Student: The target is a DUF192 domain-containing protein from Bacillaceae.

Target sequence: MKLILENSVQHIPIKIFQYNTFLKRLKGLMFRMKPIVKEGILLSPCNSIHMFFMNFSIDVVFLNDKNQIIFIKENVKPWSVIFPIKHAVSALELPNGTISKYSIQLGAFIEI

Starting minibinder: QPPRTDADIFRAHGARLREMPDPEDRDPLPAAPDELLFWQGDPDDGRYYQVVITKAQLLELLAQ

Predicted starting complex, target first:
């Protein structure tokens, strides 16, 4: 995926799978035993997260209708929830530590 | 006929839902020890819900 901030474009070597049906969005990464590595999911439409039946932590990024980052949360733990984020239309679930590693920031744009 | 919403699908599978006019008002529905409580919005219609569903109901829903 690409991260676009006003004066730079950064390639992030993570393959994103698009989850856009009710069951795929609901299930997400549930029941996986090993942490995701170099892969993630884009949930669309989506403005909230639950971590039910998760076995590892993830990083979460919410996007508006222009694919601009409007909310980030690092190290989201199993069995936690994120309340609905105003103006969010999609969510990225990424390997834990991705936000810090690549300096993912509010206001940047995502290209998949 | 309009498409079924996520809320409609949850209700059809036995979940209890409460619409929240203000997503900042997070006063929780009561939930039994075998129930999961979470909050969900629909970006397409702008509505927000609390959802209460049993673990068994959720697993049945995911098995479709």

All structures and outcomes here are computational predictions, not measurements.

The first candidate makes the binder substitutions p.Arg26Leu, p.Leu61Val and p.Leu62Ala. Good idea or bad idea for binding?

Tutor: Bad idea; predicted binding drops, so the starting design remains our reference, the best so far. In the binder's second helix, Val61 loses target Leu23. Ala62 gains a backbone hydrogen bond to target Lys27 but gives up Leu26, Met30 and Phe31. Loop position 26 still touches target Phe83. Lost hydrophobic packing is the likely cost, though no substitution is isolated.

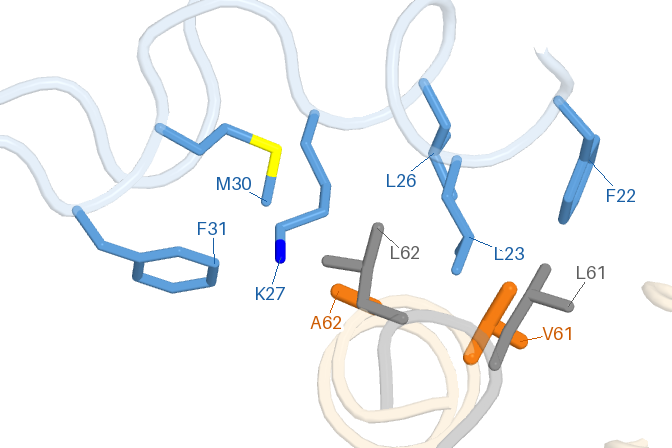
Substitutions p.Leu62Ala and p.Leu61Val near target Leu23, Leu26, Met30 and Phe31, with old side chains gray, new ones orange and target residues blue. Each close-up shows one of several predicted models, with close polar atoms joined by dashes; the text follows the consensus of the predictions, so the two can differ.

Student: How would you characterise the impact of p.Phe10Leu, p.Pro43Gln and p.Leu58Trp on the bound state?

Tutor: It is predicted to be greatly destabilised. In the reference, binder Phe10 in the first helix covers target Phe22 and Leu26, loop residue Pro43 meets target Pro45, Asn47 and Val89, and Leu58 in the second helix touches target Leu26 and Phe53. The candidate cannot be placed reliably, so its new contacts are unknown.

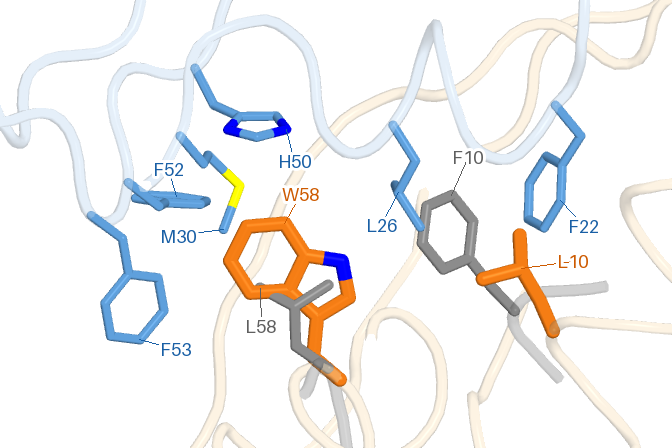
Substitutions p.Leu58Trp and p.Phe10Leu with target Phe22, Leu26 and Phe53.

Student: Is combining p.Leu36Arg, p.Leu37Val and p.Leu58Phe harmful or helpful?

Tutor: Very harmful, the predictions suggest. On the binder's second strand, Arg36 keeps target Phe52 and adds Trp79, while position 37 stays peripheral. Binder Phe58 adds target Met30, His50 and Phe52. These extra contacts don't explain the loss; crowding, or a charge placed against a hydrophobic surface, might.

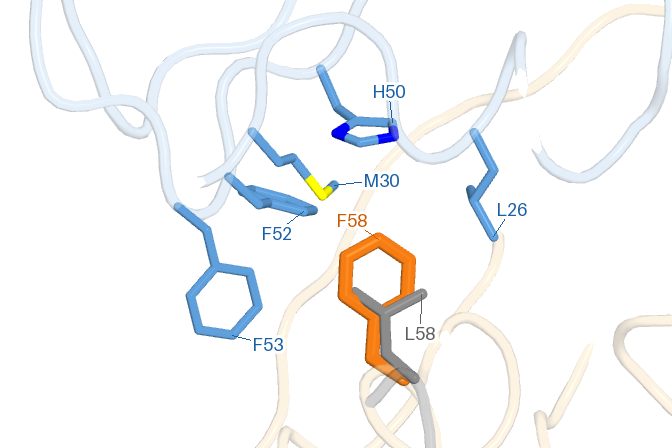
Substitution p.Leu58Phe among target Leu26, Met30, His50, Phe52 and Phe53.

Student: Does p.Leu58Val leave the binder's affinity intact?

Tutor: Yes, predicted affinity is about the same, and the reference keeps leucine. The shorter valine holds target Phe53 but no longer reaches Leu26. Meanwhile, binder Lys55 gains target Trp79, and binder Leu62 loses target Met30. A slightly smaller aliphatic side chain seems acceptable here.

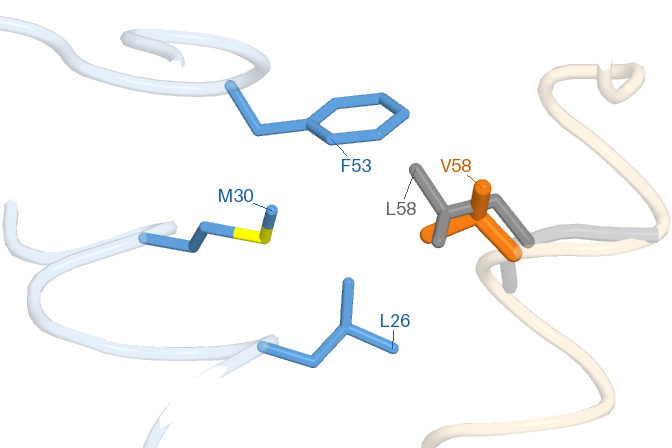
Substitution p.Leu58Val beside target Leu26, Met30 and Phe53.

Student: Do p.Arg26Met, p.Leu36Tyr and p.Leu37Phe give better affinity than the reference has?

Tutor: No, much poorer predicted affinity. Binder Met26 keeps target Phe83, Tyr36 extends from target Phe52 to Phe53 and Trp79, and Phe37 only grazes the target. Binder Leu58 loses target Phe53, so the tyrosine may compete with it for space, but the three effects can't be separated.

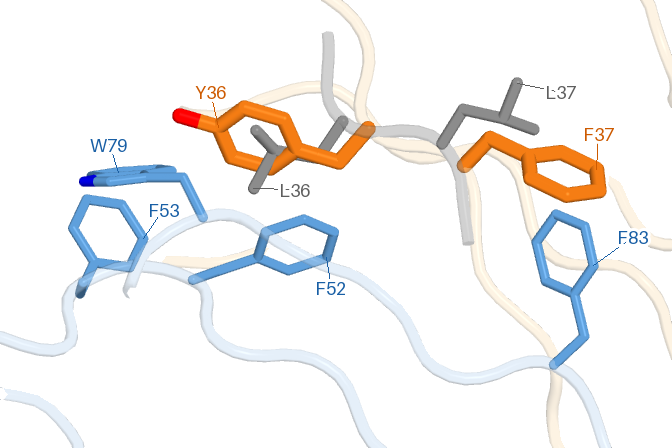
Substitutions p.Leu36Tyr and p.Leu37Phe with target Phe52, Phe53, Trp79 and Phe83.

Student: Would you label p.Ile9Phe as gain, loss or neutral for binding?

Tutor: A predicted loss. This first-helix position rests against target Phe22 with either side chain, so the contacts offer no explanation. Perhaps branched isoleucine fits against that ring better than a bulkier aromatic does.

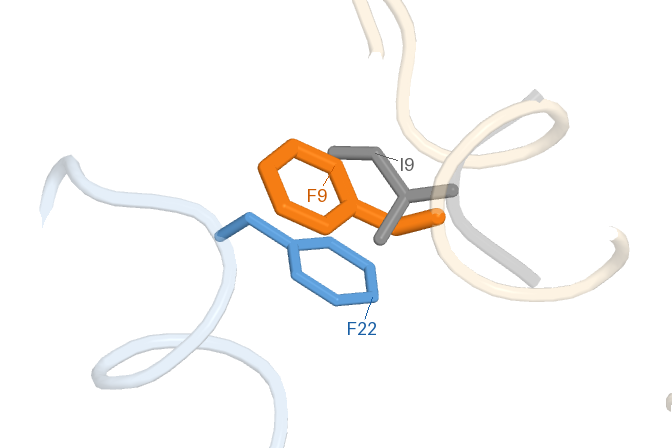
Substitution p.Ile9Phe next to target Phe22.

Student: What about p.Trp39Tyr, p.Gly41Trp and p.Leu59Val: good idea or bad?

Tutor: Good idea; predicted affinity rises, and this candidate becomes the reference. On the second strand, Tyr39 preserves tryptophan's contacts with target Val81, Phe83 and Pro84, and the backbone hydrogen bond to Ser48. Trp41 trades glycine's backbone hydrogen bond to target Asn47 for packing against Pro45, Cys46, Asn47 and Val89. In the second helix, Val59 keeps target Phe53 but loses Phe31.

Elsewhere, binder Glu24, Phe38 and Lys55 gain target Lys86, Leu26 and Trp79 respectively, while binder Pro43, Tyr48 and Leu58 lose some packing. Giving position 41 a side chain plausibly helps, but the credit belongs to the set.

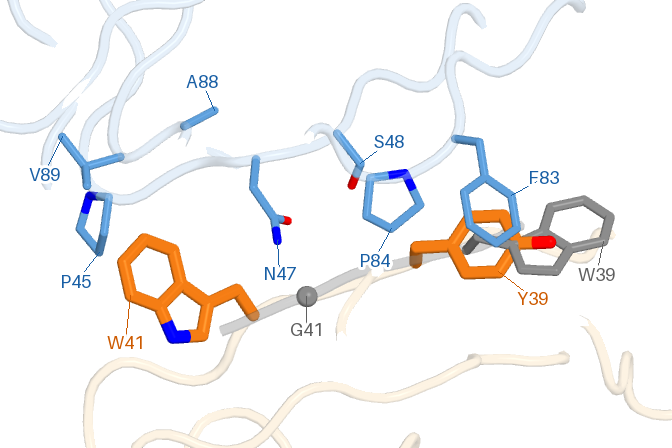
Substitutions p.Trp39Tyr and p.Gly41Trp with target Pro45, Asn47, Ser48, Phe83, Pro84 and Val89.

Student: How do p.Asp25Val, p.Tyr39Asn and p.Leu58Phe affect the bound state?

Tutor: The modelled bound state is strongly destabilised. Binder Asn39 loses target Val81, and loop position 25 loses its faint touch on target Phe83. Binder Phe58 again spreads across target Leu26, Met30, His50, Phe52 and Phe53. Each candidate with an aromatic at 58 has fared badly, which suggests limited room, though other substitutions always came along.

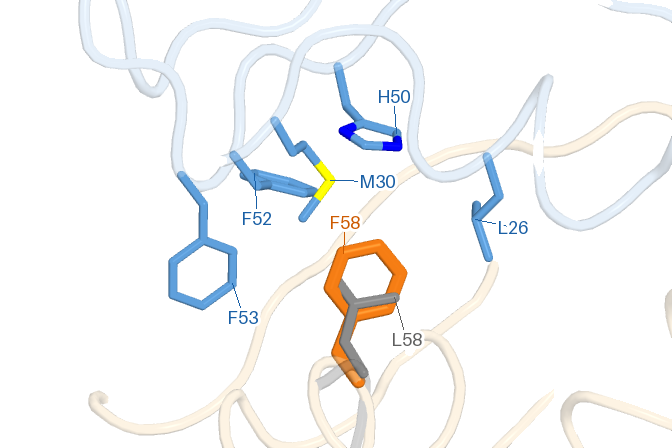
Substitution p.Leu58Phe with target Leu26, Met30, His50, Phe52 and Phe53.

Student: Is p.Trp41Tyr harmful or helpful?

Tutor: Helpful, according to the predictions, so Tyr41 joins Tyr39 and Val59 in the new reference. It keeps target Pro45 while letting go of Cys46, Asn47 and Val89, and binder Tyr39 loses its backbone hydrogen bond to target Ser48. Those losses don't account for an improvement. Aromatic rings often stack well on proline, and the smaller ring may do so with less strain.

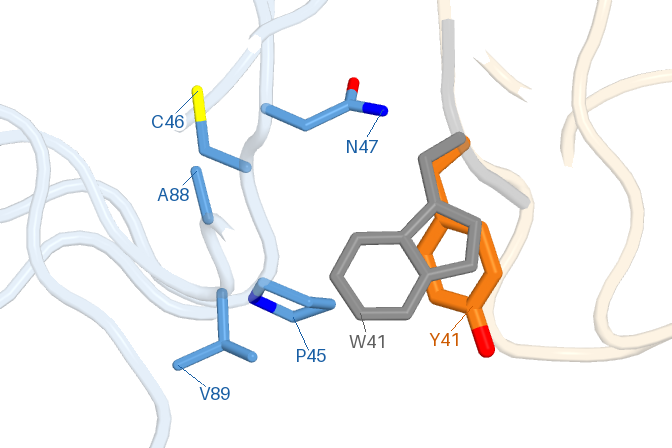
Substitution p.Trp41Tyr near target Pro45, Cys46, Asn47 and Val89.

Student: Does p.Tyr39Ala leave affinity intact?

Tutor: No, computed affinity drops sharply. Alanine still touches target Phe83 and Pro84 but cannot reach Val81. The backbone hydrogen bond to target Ser48 returns, binder Arg26 bonds to the backbone of target Pro84, and binder Leu37 meets target Phe83. Apparently none of this replaces a ring covering that hydrophobic patch.

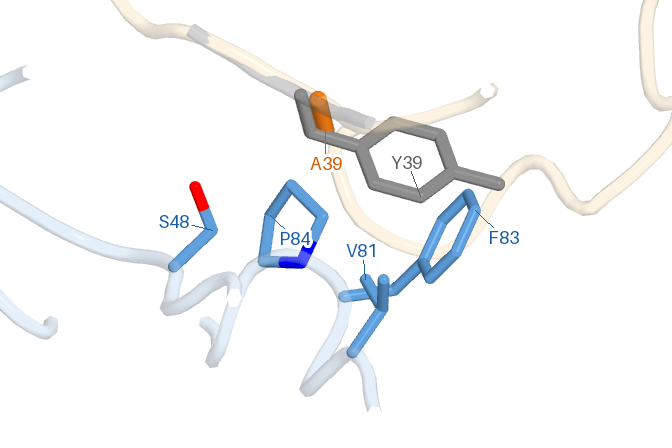
Substitution p.Tyr39Ala with target Ser48, Val81, Phe83 and Pro84.

Student: Do p.Asp6Phe, p.Glu24Asp and p.Lys55Glu improve on the reference's affinity?

Tutor: No, expected affinity is far poorer, and no trustworthy bound arrangement emerges. In the reference, Asp6 in the binder's first helix forms a salt bridge with target Arg25, and loop residue Glu24 forms another with target Lys86. Lys55, in the second helix, lies against target Phe53 and Trp79. Removing the first charge, shortening the second side chain or reversing the third charge could each contribute.

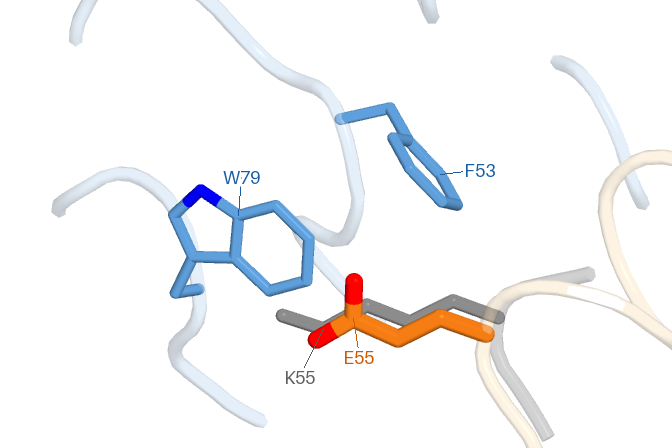
Substitution p.Lys55Glu beside target Phe53 and Trp79.

Student: Gain, loss or neutral for p.Leu37Gly?

Tutor: A loss in predicted binding. Both residues only skim target Phe52 and Val81, and binder Tyr39 even regains its bond to target Ser48, so the contacts don't explain it. Glycine is flexible and generally a poor strand former, so it may loosen the strand carrying binder Phe38 and Tyr39.

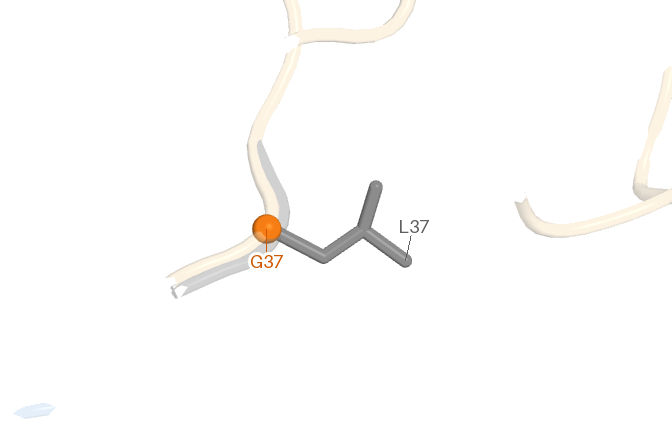
Substitution p.Leu37Gly, with no target residue close enough to be drawn.

Student: Are p.Tyr41Ala, p.Lys55Leu and p.Leu61Glu a good or bad idea together?

Tutor: Bad idea; predicted binding falls steeply, and the binder's placement is too uncertain to read contacts from. The candidate removes the ring on target Pro45, replaces the lysine beside target Phe53 and Trp79, and puts a charge where leucine met target Phe22. Any of these might matter.

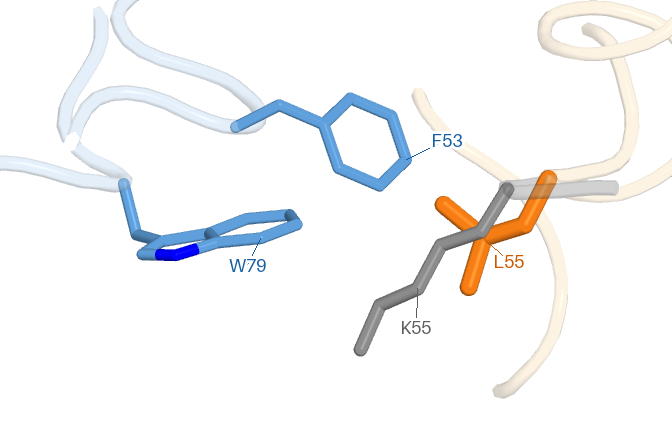
Substitution p.Lys55Leu with target Phe53 and Trp79.

Student: How would you characterise the bound state with p.Asp6Asn, p.Glu24Phe and p.Lys55Arg?

Tutor: Greatly destabilised, in the prediction. Binder Asn6 keeps target Phe22 but loses the salt bridge to Arg25. Phe24 lies across target Phe83, Pro84, Ile85 and Lys86, without glutamate's salt bridge. Arg55 keeps target Phe53 but loses Trp79, and binder Leu58 loses target Phe52. The added packing may be a poor exchange for the charge pairs, though neither pair is tested alone.

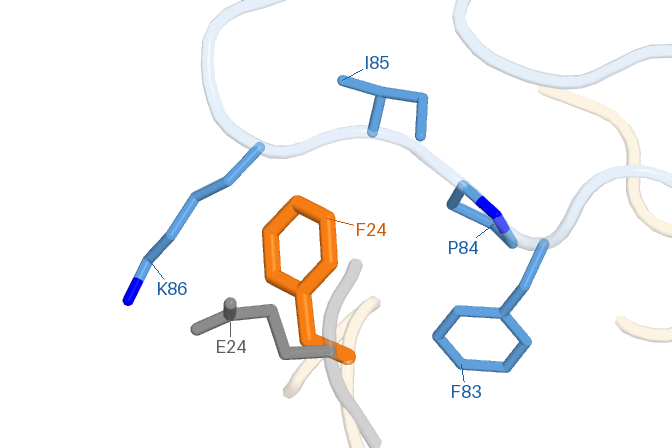
Substitution p.Glu24Phe alongside target Phe83, Pro84, Ile85 and Lys86.

Student: Is p.Tyr39Thr harmful or helpful?

Tutor: Very harmful to predicted binding. Threonine restores the backbone hydrogen bond to target Ser48 and keeps Pro84, but loses Val81 and Phe83. Binder Leu58 also loses target Phe52. Threonine suits strands and has a hydroxyl, so, as with alanine, the missing ring is the likeliest cause.

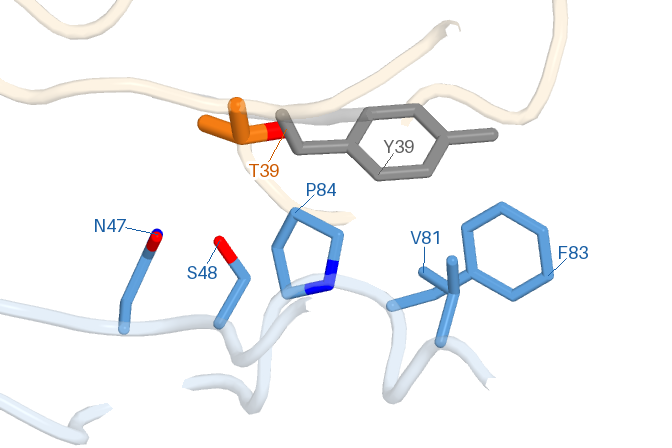
Substitution p.Tyr39Thr near target Ser48, Val81, Phe83 and Pro84.

Student: Does affinity stay intact with p.Val59Leu?

Tutor: Yes, modelled affinity is essentially unchanged, and the reference keeps valine. Restoring leucine retains target Phe53 and recovers Phe31 without evident benefit. This suggests the earlier three-substitution gain came mainly from position 39, 41 or both.

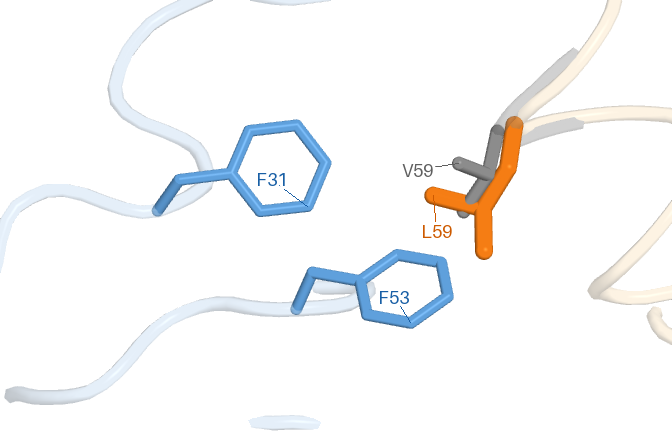
Substitution p.Val59Leu beside target Phe31 and Phe53.

Student: Which design is best overall?

Tutor: The one carrying p.Trp39Tyr, p.Gly41Tyr and p.Leu59Val. It is predicted to bind far better than the start, with a confidently modelled interface.

Final sequence: QPPRTDADIFRAHGARLREMPDPEDRDPLPAAPDELLFYQYDPDDGRYYQVVITKAQLVELLAQ

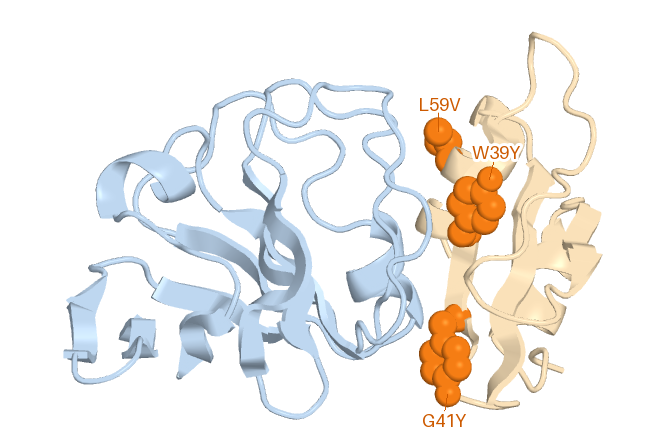
The whole final complex, with the target pale blue, the binder pale orange and side chains that differ from the start as orange spheres.

Student: What does this target want from a binder?

Tutor: The predictions favor aromatic rings at binder positions 39 and 41. The first covers target Val81, Phe83 and Pro84; the second meets target Pro45, where tyrosine outperforms tryptophan. On the same strand, Leu36 and Phe38 cover target Phe52.

From the binder's helices, Ile9, Phe10, Leu58, Leu61 and Leu62 supply hydrophobic packing around target Phe22, Leu26 and Met30. Either leucine or valine serves at 58 and 59. Combined substitutions also suggest keeping binder Asp6 and Glu24 paired with target Arg25 and Lys86, and binder Lys55 against target Phe53 and Trp79.

The predictions disfavor small side chains at binder position 39, glycine at 37 and phenylalanine at 9. Less certainly, they disfavor aromatics at 58, larger residues at 36 and trimming 61 and 62. Throughout, a suitable fit appears to matter more than touching additional target residues.